A tryptophan marks the binding site considered here, set in a helical stretch among a proline, a valine, a threonine and several arginines. It belongs to the target, an N-acetyltransferase domain-containing protein from Deinococcus. Every structure and outcome that follows is computed, and none has been measured.

Target sequence: MQLGLTVRDARRADWPRGVTLLRAAELPLAGIPDDLAGFIVAEEGGEVIGLAGLELYGPVGMVRSVVVRSDRRGVGCGEALMHATLERAARQRLETLVLLTTTAADWFERWGFGQTSWSELPEEVRCSPLVQSGCPGSAVVMRRVLEREGTAFR

The starting design is a helical minibinder of 69 residues: SRFDEILRLGEEVLKDEEFFEEKPQLKEDLEVLIELAKENPDDEKILEMLLDAIKYIREQAEEWEEENN

Predicted complex (target, then binder):
């Protein structure tokens, strides 16, 4: 039996593994909190293989640092992380999610994000570390407006 | 300096060959953090993260020894 994939809140002790994953994926560390508040991890066989963050800016959430270890892609890890992120967004009653990506726009489109311009980035997130200095200028801004149907996303 | 002391401590912790044979991912993580701190010697946040990782790994090594005795 294969050990199942589980998703849980990140703990401070996950920080070293998170840094390893982010450095391997060349993703920015700017603004990531010391206790990984707002982050979740995916585990397989007791090993953390993926990470995702949700930064809160009033009614807007910044999705960031979505990473799956390269040799574990294709087993539903990214999907599990995104489902949990959307559930968190609903619990927080967020109205809009935004993210910056260089290579995964098509994947995020399947999650209801649409490409938009840097000029349409919500004011609430303009002070974020990622916007200020963390992401390359080639990143694409993506946005999803969230429906207000309580805590159910489906 | 505090930087030098923390780096020395991290390198000392890396010498626990038996524990890291059981937990090779923690060895990788500590090595990555040591390199990150060396790359960013003025970044106190990175240095604190390295120190916290060292403390965590030492706690895990102590728990591992208790479970295997």
């Amino acid at each position: 039996m294969q050990l199942g994939l589980t998703v849980r809140d990140a703990r401070r002790a996950d920080w070293p593994r998170g840094v390893t994953l982010l450095r391997a994926a060349e993703l920015p560390l700017a603004g990531i909190p010391d206790d990984l508040a707002g982050f979740i991890v995916a585990e397989e066989g007791g090993e953390v293989i993926g990470l995702a963050g949700l930064e809160l800016y009033g009614p807007v959430g910044m999705v960031r640092s979505v990473v799956v270890r390269s040799d574990r892609r294709g087993v539903g890890c990214g999907e599990a992380l995104m489902h949990a992120t959307l559930e968190r967004a609903a619990r927080q009653r967020l109205e809009t999610l935004v993210l910056l990506t260089t290579t995964a726009a098509d994947w995020f489109e399947r999650w209801g994000f649409g490409q938009t311009s840097w000029s349409e980035l919500p004011e609430e997130v303009r002070c974020s570390p990622l916007v200020q200095s963390g992401c390359p200028g080639s990143a694409v801004v993506m946005r999803r407006v969230l429906e207000r149907e309580g805590t159910a996303f489906r | 300096s505090r930087f030098d002391e923390i780096l020395r401590l991290g390198e000392e912790v890396l010498k626990d060959e038996e524990f890291f044979e059981e937990k090779p991912q923690l060895k990788e993580d500590l090595e990555v953090l040591i390199e990150l701190a060396k790359e960013n010697p003025d970044d106190e946040k990175i240095l604190e993260m390295l120190l916290d990782a060292i403390k965590y790994i030492r706690e895990q090594a102590e728990e591992w020894e208790e479970e295997n005795n």

The binder meets the target through its third and fourth helices. In the third, Glu28 and Asp29 pair with the target's Arg17, and Glu39 with its Arg23, while the binder's Val32, Leu33 and Leu36 form a nonpolar strip between these acids. In the fourth, Met49 rests against the target's Trp15, and Asp52 pairs with its Arg12. Each candidate is built from, and compared with, the best design so far, called the reference.

## Candidate 1: positions 25 and 33

Changing the binder's glutamine 25 to phenylalanine and leucine 33 to glutamate is predicted to destabilize the complex severely. Gln25 had a backbone hydrogen bond with the target's Arg17 and lay beside its Glu47, while Leu33 covered the target's Pro16 and Val19. The candidate cannot be placed reliably, but a charge pressed against that nonpolar pair is a plausible liability.

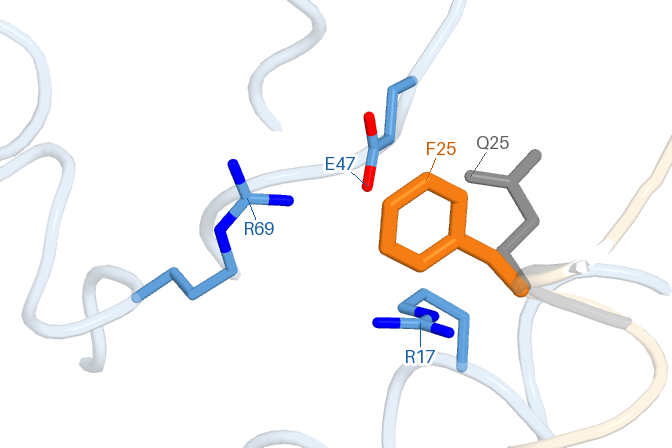
Glutamine 25 to phenylalanine, overlaid on the earlier pose, with the old side chain gray, the new one orange and the target's Arg17, Glu47 and Arg69 blue. Only one of the repeated predictions is pictured each time, with dashes for its possible hydrogen bonds; some don't hold up in repeat predictions, and the text doesn't count them.

## Candidate 2: positions 28 and 45

Glutamate 28 to aspartate, with lysine 45 to arginine, is expected to destabilize the complex greatly. The binder's Glu28 formed a salt bridge with the target's Arg17, and its Lys45 hydrogen-bonded to the backbone of the target's Ile32. No dependable pose remains. Both charges are preserved, so reach or shape may be at fault.

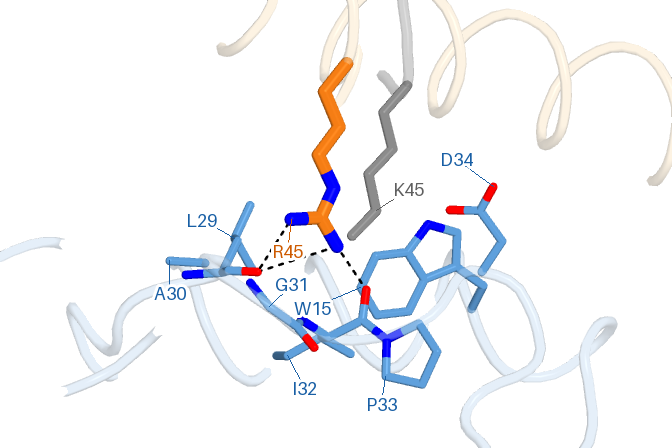
Lysine 45 to arginine, with the target's Trp15 and residues Leu29 to Asp34.

## Candidate 3: positions 36, 39 and 49

Together, leucine 36 to aspartate, glutamate 39 to alanine and methionine 49 to valine are predicted to destabilize the complex heavily. The binder's Leu36 leaned on the target's Arg23 and Leu29, Glu39 paired with the same arginine, and Met49 met the target's Trp15. The new pose is uncertain, and any of these shorter side chains could leave a gap.

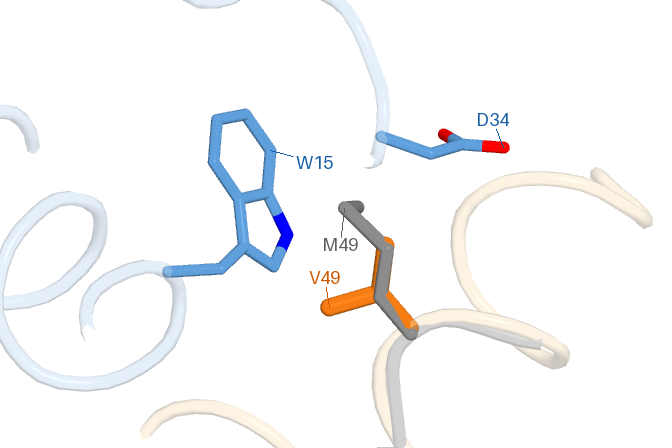
Methionine 49 to valine, overlaid on the earlier pose beside the target's Trp15 and Asp34.

## Candidate 4: positions 65 and 66

Changing glutamate 65 to lysine and glutamate 66 to arginine is predicted to stabilize the complex. Both sit near the end of the binder's fourth helix and make no lasting contact with the target before or after, so the contacts do not explain the gain. This candidate becomes the reference.

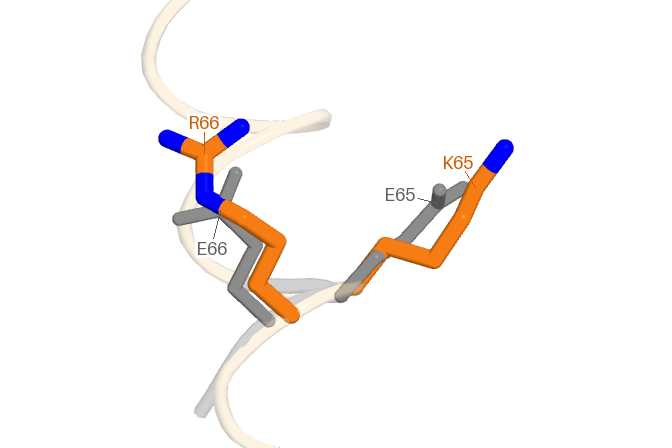
Glutamate 65 to lysine and glutamate 66 to arginine, with the old binder overlaid on the new pose and no target residue near enough to draw.

## Candidate 5: positions 29 and 36

With aspartate 29 to glutamate and leucine 36 to tyrosine, a large destabilization is predicted. The binder's Asp29 lay against the target's Pro16, formed a salt bridge with Arg17 and hydrogen-bonded to Thr20. A longer acid may not fit that arrangement, and tyrosine may crowd the space Leu36 occupied, but no trustworthy pose is available to decide.

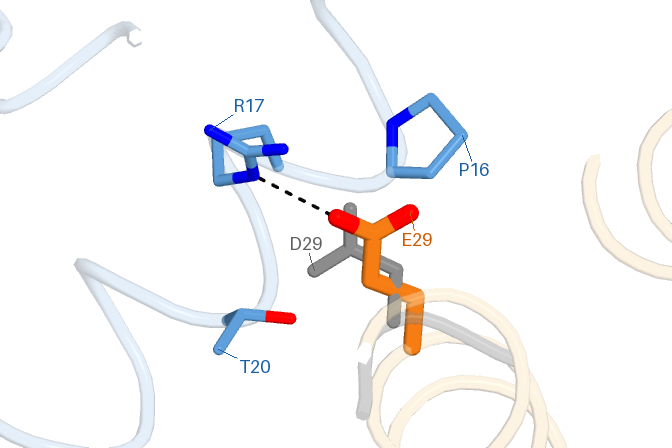
Aspartate 29 to glutamate, with the target's Pro16, Arg17 and Thr20.

## Candidate 6: positions 28, 36 and 52

Glutamate 28 to valine, leucine 36 to glutamate and aspartate 52 to alanine are computed to destabilize the complex sharply, leaving its geometry unresolved. Valine cannot keep the salt bridge to the target's Arg17, and glutamate puts a charge where leucine met the target's Leu29. The binder's Asp52 only grazes the target's Arg12 in this reference, so its removal seems a less likely cause.

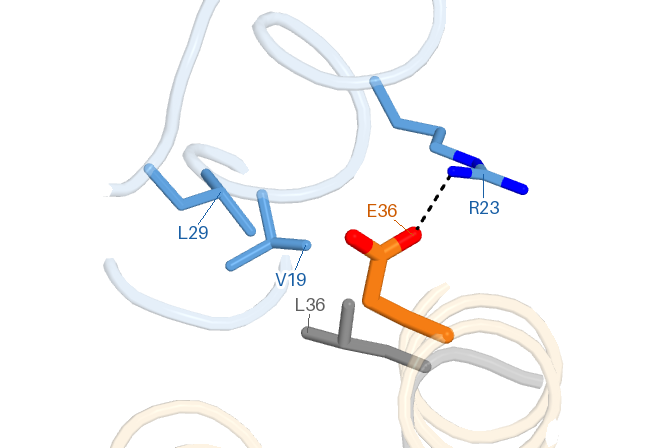
Leucine 36 to glutamate, with the target's Val19, Arg23 and Leu29.

## Candidate 7: positions 28 and 36

When glutamate 28 goes to asparagine and leucine 36 to glutamine, the complex is predicted to be strongly destabilized. The binder again finds no settled position. Neutral amides can form hydrogen bonds, but they offer neither a charge for the target's Arg17 nor a leucine-like surface for its Leu29.

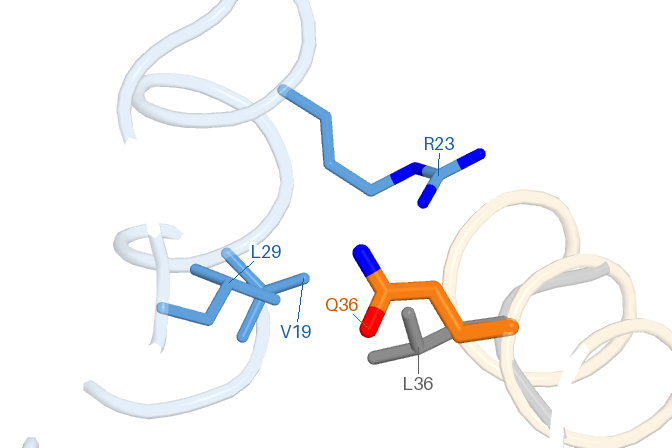
Leucine 36 to glutamine, overlaid on the earlier pose near the target's Val19, Arg23 and Leu29.

## Candidate 8: positions 11 and 43

Glutamate 11 to arginine and aspartate 43 to asparagine are predicted to destabilize the complex substantially. The first lies in the binder's first helix and the second in a loop, and neither position holds a contact with the target in either design. The interface offers no explanation.

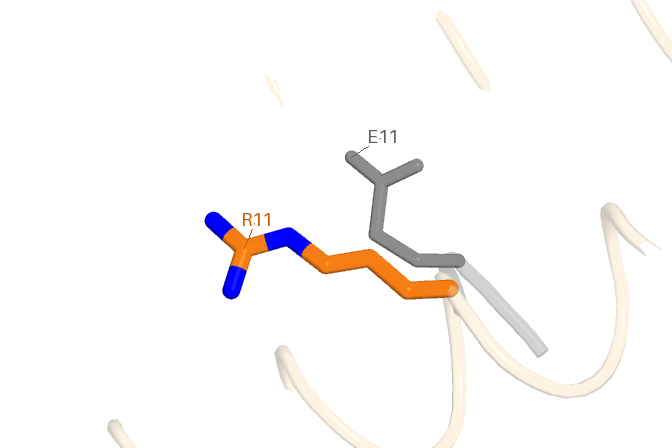
Glutamate 11 to arginine, with no target residue within drawing distance.

## Candidate 9: positions 29 and 56

A major destabilization is predicted for aspartate 29 to valine with tyrosine 56 to tryptophan. The binder's Tyr56 had no persistent partner on the target, whereas valine lacks the groups with which Asp29 engaged the target's Arg17 and Thr20. Position 29 is thus the likelier cause, though the pose is too uncertain to confirm it.

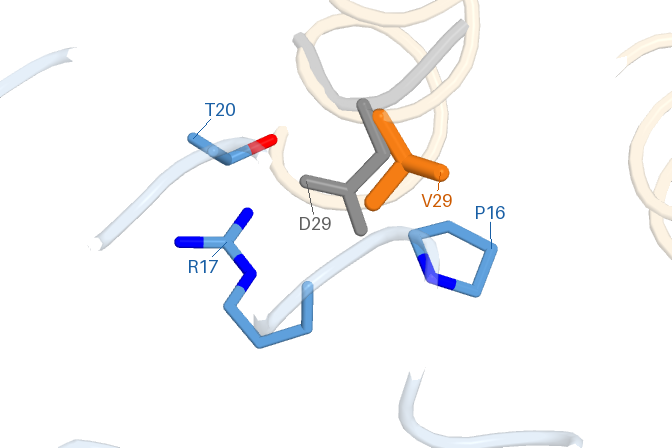
Aspartate 29 to valine, overlaid on the earlier pose with the target's Pro16, Arg17 and Thr20.

## Candidate 10: positions 29 and 36

Changing aspartate 29 to tryptophan and leucine 36 to isoleucine is expected to destabilize the complex drastically, and no credible pose emerges. A bulky ring replaces the small acid that served the target's Arg17 and Thr20. Isoleucine keeps position 36 nonpolar but branches nearer the backbone, and its own effect cannot be separated out.

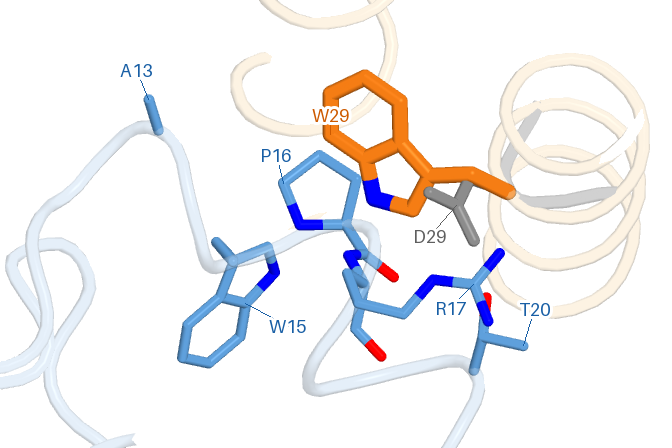
Aspartate 29 to tryptophan, among the target's Ala13, Trp15, Pro16, Arg17 and Thr20.

## Candidate 11: positions 32 and 56

Changing valine 32 to threonine and tyrosine 56 to aspartate is predicted to stabilize the complex greatly. The binder's Val32 simply rested on the target's Thr20. Threonine, nearly identical in shape, keeps that contact and adds a hydrogen bond through its hydroxyl. This is an attractive explanation, although Asp56, which like the tyrosine stays clear of the target, may contribute indirectly. Both changes pass into the new reference.

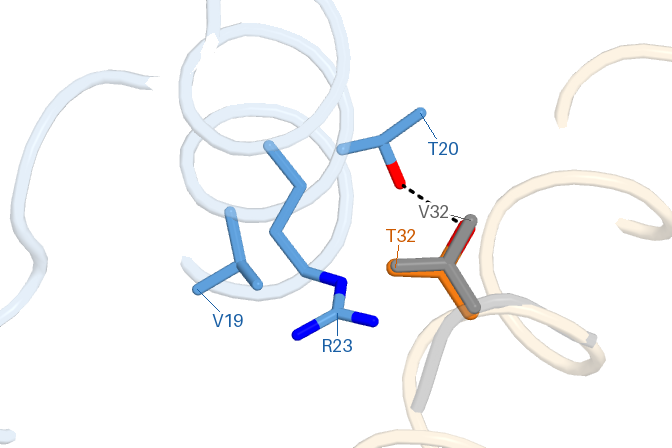
Valine 32 to threonine, with the target's Val19, Thr20 and Arg23.

## Candidate 12: positions 29, 33 and 35

Aspartate 29 to serine, leucine 33 to glutamate and glutamate 35 to aspartate are predicted to destabilize the complex severely, with no reliable placement. The binder's Glu35 only brushed the target's Arg23, but its Leu33 covered the target's Trp15, Pro16 and Val19. Bringing a charge to that patch while removing the one that faces Arg17 probably costs the most.

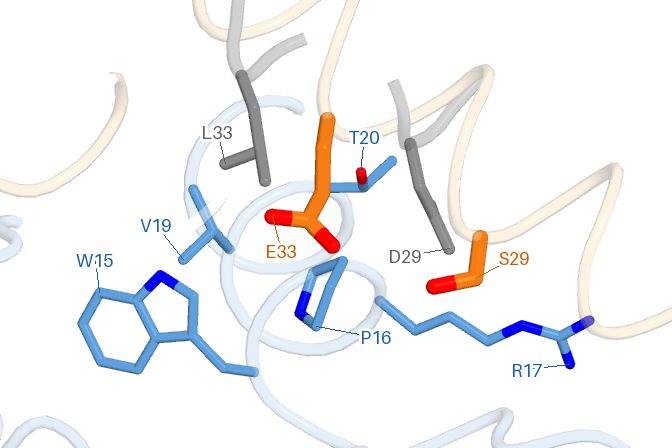
Leucine 33 to glutamate and aspartate 29 to serine, with the target's Trp15, Pro16, Arg17, Val19 and Thr20.

## Candidate 13: positions 25, 29 and 36

The combination of glutamine 25 to tryptophan, aspartate 29 to valine and leucine 36 to tyrosine is computed to destabilize the complex heavily. The binder's Trp25 spreads over the target's Arg17, Thr20, Leu21 and Arg69 but gives up glutamine's hydrogen bond to Glu47. Tyr36 leaves the target's Arg23 for its Trp15 and Val19, and Leu33 loses those two partners. Neither position 28 nor 29 now forms a salt bridge with Arg17, and the added nonpolar contact apparently cannot compensate.

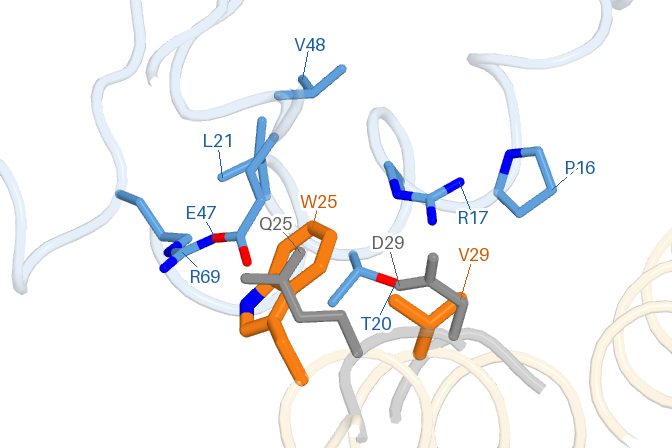
Glutamine 25 to tryptophan and aspartate 29 to valine, with target residues including Arg17, Thr20, Glu47 and Arg69.

## Candidate 14: positions 25, 49 and 53

The combination of glutamine 25 to glutamate, methionine 49 to histidine and alanine 53 to histidine is predicted to stabilize the complex. The binder's His49 keeps methionine's contacts with the target's Arg12, Trp15 and Asp34, and adds hydrogen bonds to Asp34, including its backbone. His53 sits against the target's Pro16, which alanine scarcely reached. The target's Val19 now meets the binder's Thr32 and Leu36 instead of Leu33.

The binder's Glu25, however, trades a hydrogen bond with the target's Glu47 for a close approach of like charges. The histidines plausibly outweigh this, though no change is tested alone. All three enter the reference.

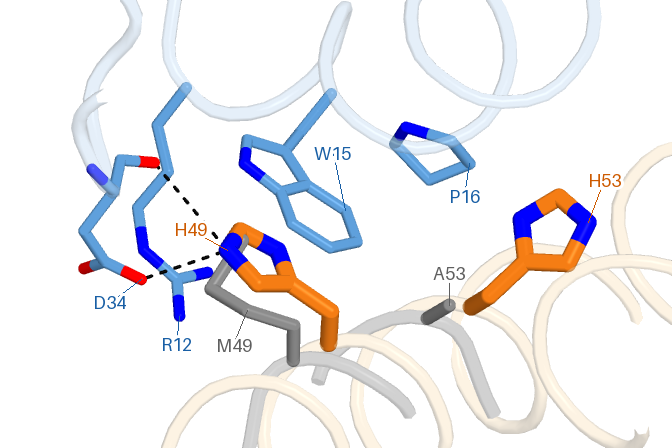
Methionine 49 to histidine and alanine 53 to histidine, with the target's Arg12, Trp15, Pro16 and Asp34.

## Candidate 15: positions 28 and 29

Glutamate 28 to tyrosine and aspartate 29 to methionine are predicted to destabilize the complex profoundly. These changes remove both acids that paired with the target's Arg17, which may be why the binder no longer takes up a well-defined position.

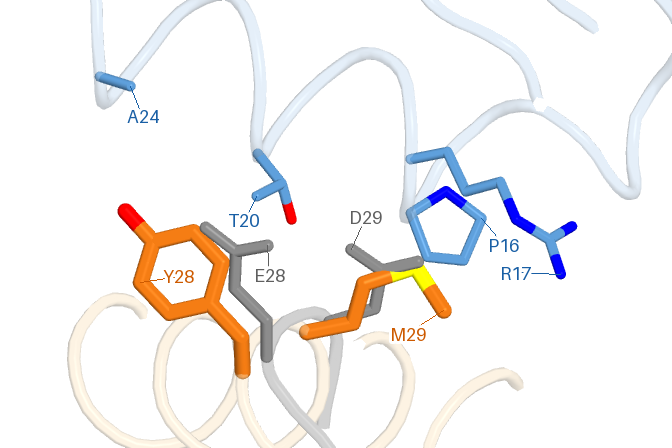
Aspartate 29 to methionine and glutamate 28 to tyrosine, with the target's Pro16, Arg17, Thr20 and Ala24.

## Candidate 16: positions 29 and 36

For aspartate 29 to isoleucine with leucine 36 to tyrosine, the predicted destabilization is large. The binder's Ile29 still touches the target's Pro16 and Arg17 but makes no polar bonds, and Tyr36 again loses the target's Arg23. The binder's Leu50 and His53 pick up the target's Trp15 as Leu33 leaves it, and Thr32 loses its hydrogen bond to Thr20, suggesting an interface that has shifted.

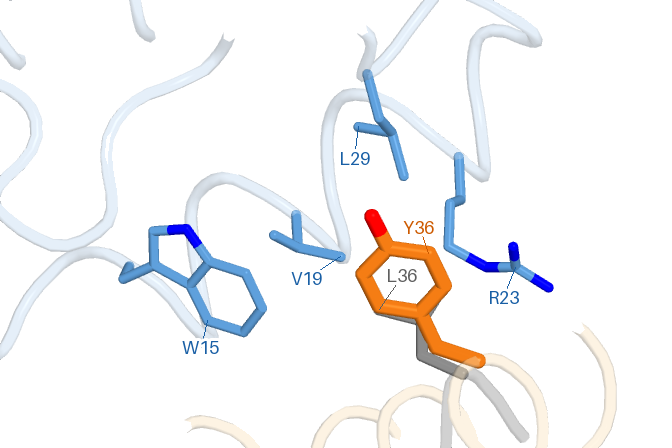
Leucine 36 to tyrosine, with the target's Trp15, Val19, Arg23 and Leu29.

## Candidate 17: positions 25, 28 and 33

Changing glutamate 25 to aspartate, glutamate 28 to leucine and leucine 33 to proline is expected to destabilize the complex strongly. The binder's Asp25 gains a salt bridge with the target's Arg69 but remains near its Glu47, while Leu28 keeps Thr20 and abandons Arg17. Pro33 still meets the target's Trp15 and Pro16, yet proline tends to distort a helix. That could explain why the binder's Thr32 and Glu35 lose their bonds to the target's Thr20 and Arg23.

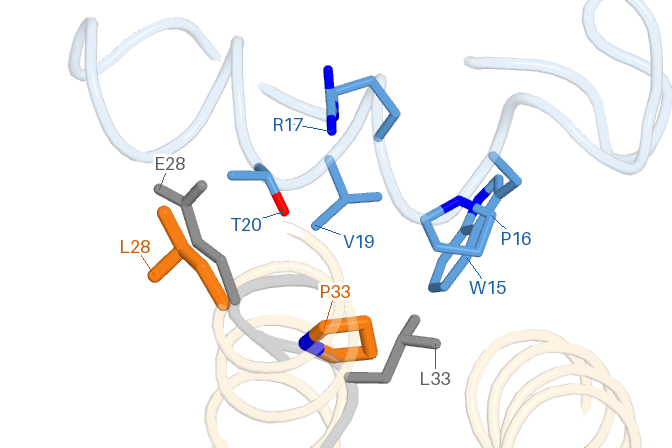
Leucine 33 to proline and glutamate 28 to leucine, with the target's Trp15, Pro16, Arg17, Val19 and Thr20.

## Candidate 18: positions 28, 29 and 53

Glutamate 28 to histidine, aspartate 29 to glutamine and histidine 53 to tyrosine are predicted to destabilize the complex greatly. The binder's Tyr53 preserves the contact with the target's Pro16. His28, however, only skims the target's Thr20, and Gln29 touches Arg17 and Thr20 without bonding to either. Thr32 also loses its hydrogen bond, so the damage appears centered on the third helix.

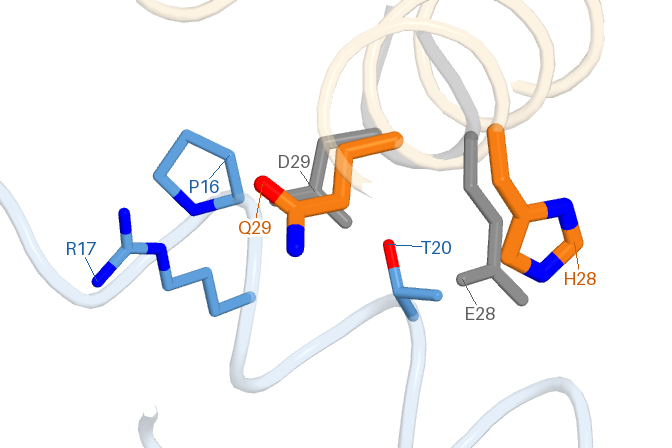
Aspartate 29 to glutamine and glutamate 28 to histidine, with the target's Pro16, Arg17 and Thr20.

## The final design and its target

The best design is candidate 14, which carries Glu25, Thr32, His49, His53, Asp56, Lys65 and Arg66. Its interface is modelled with confidence, and its complex is predicted to be far more stable than the starting one.

Final sequence: SRFDEILRLGEEVLKDEEFFEEKPELKEDLETLIELAKENPDDEKILEHLLDHIKDIREQAEEWKRENN

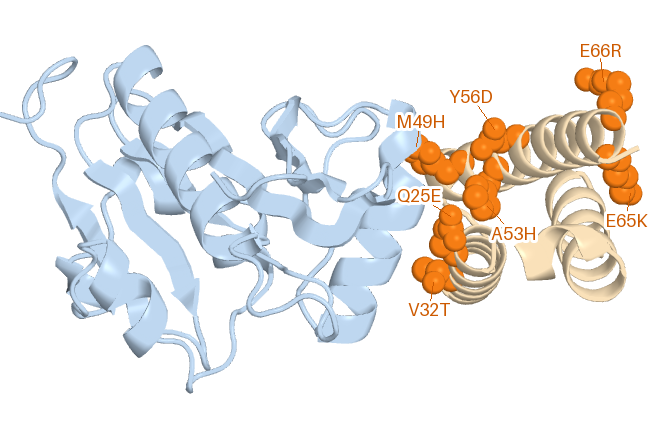
The whole final complex, with the target pale blue, the binder pale orange and the side chains that differ from the start as orange spheres.

The predictions favor a binder with a nonpolar center bordered by well-placed acids. Its Glu28 and Asp29 engage the target's Arg17, Glu35 and Glu39 engage Arg23, and Asp52 engages Arg12. Leucines at binder positions 33 and 36 between them cover the target's Trp15, Pro16, Val19 and Leu29. The favored designs also add hydrogen bonds without giving up close contact, through Thr32 at the target's Thr20 and His49 at its Asp34, while His53 extends the cover of Pro16.

The predictions disfavor removing or resizing the acids at 28 and 29, placing a charge or proline at 33, and making 36 polar or aromatic. Every candidate that altered one of those four positions fared far worse, although each carried more than one change, so these are patterns rather than isolated effects. The like charge at binder position 25 is tolerated but not shown to help, and even changes away from the interface can move the prediction in either direction.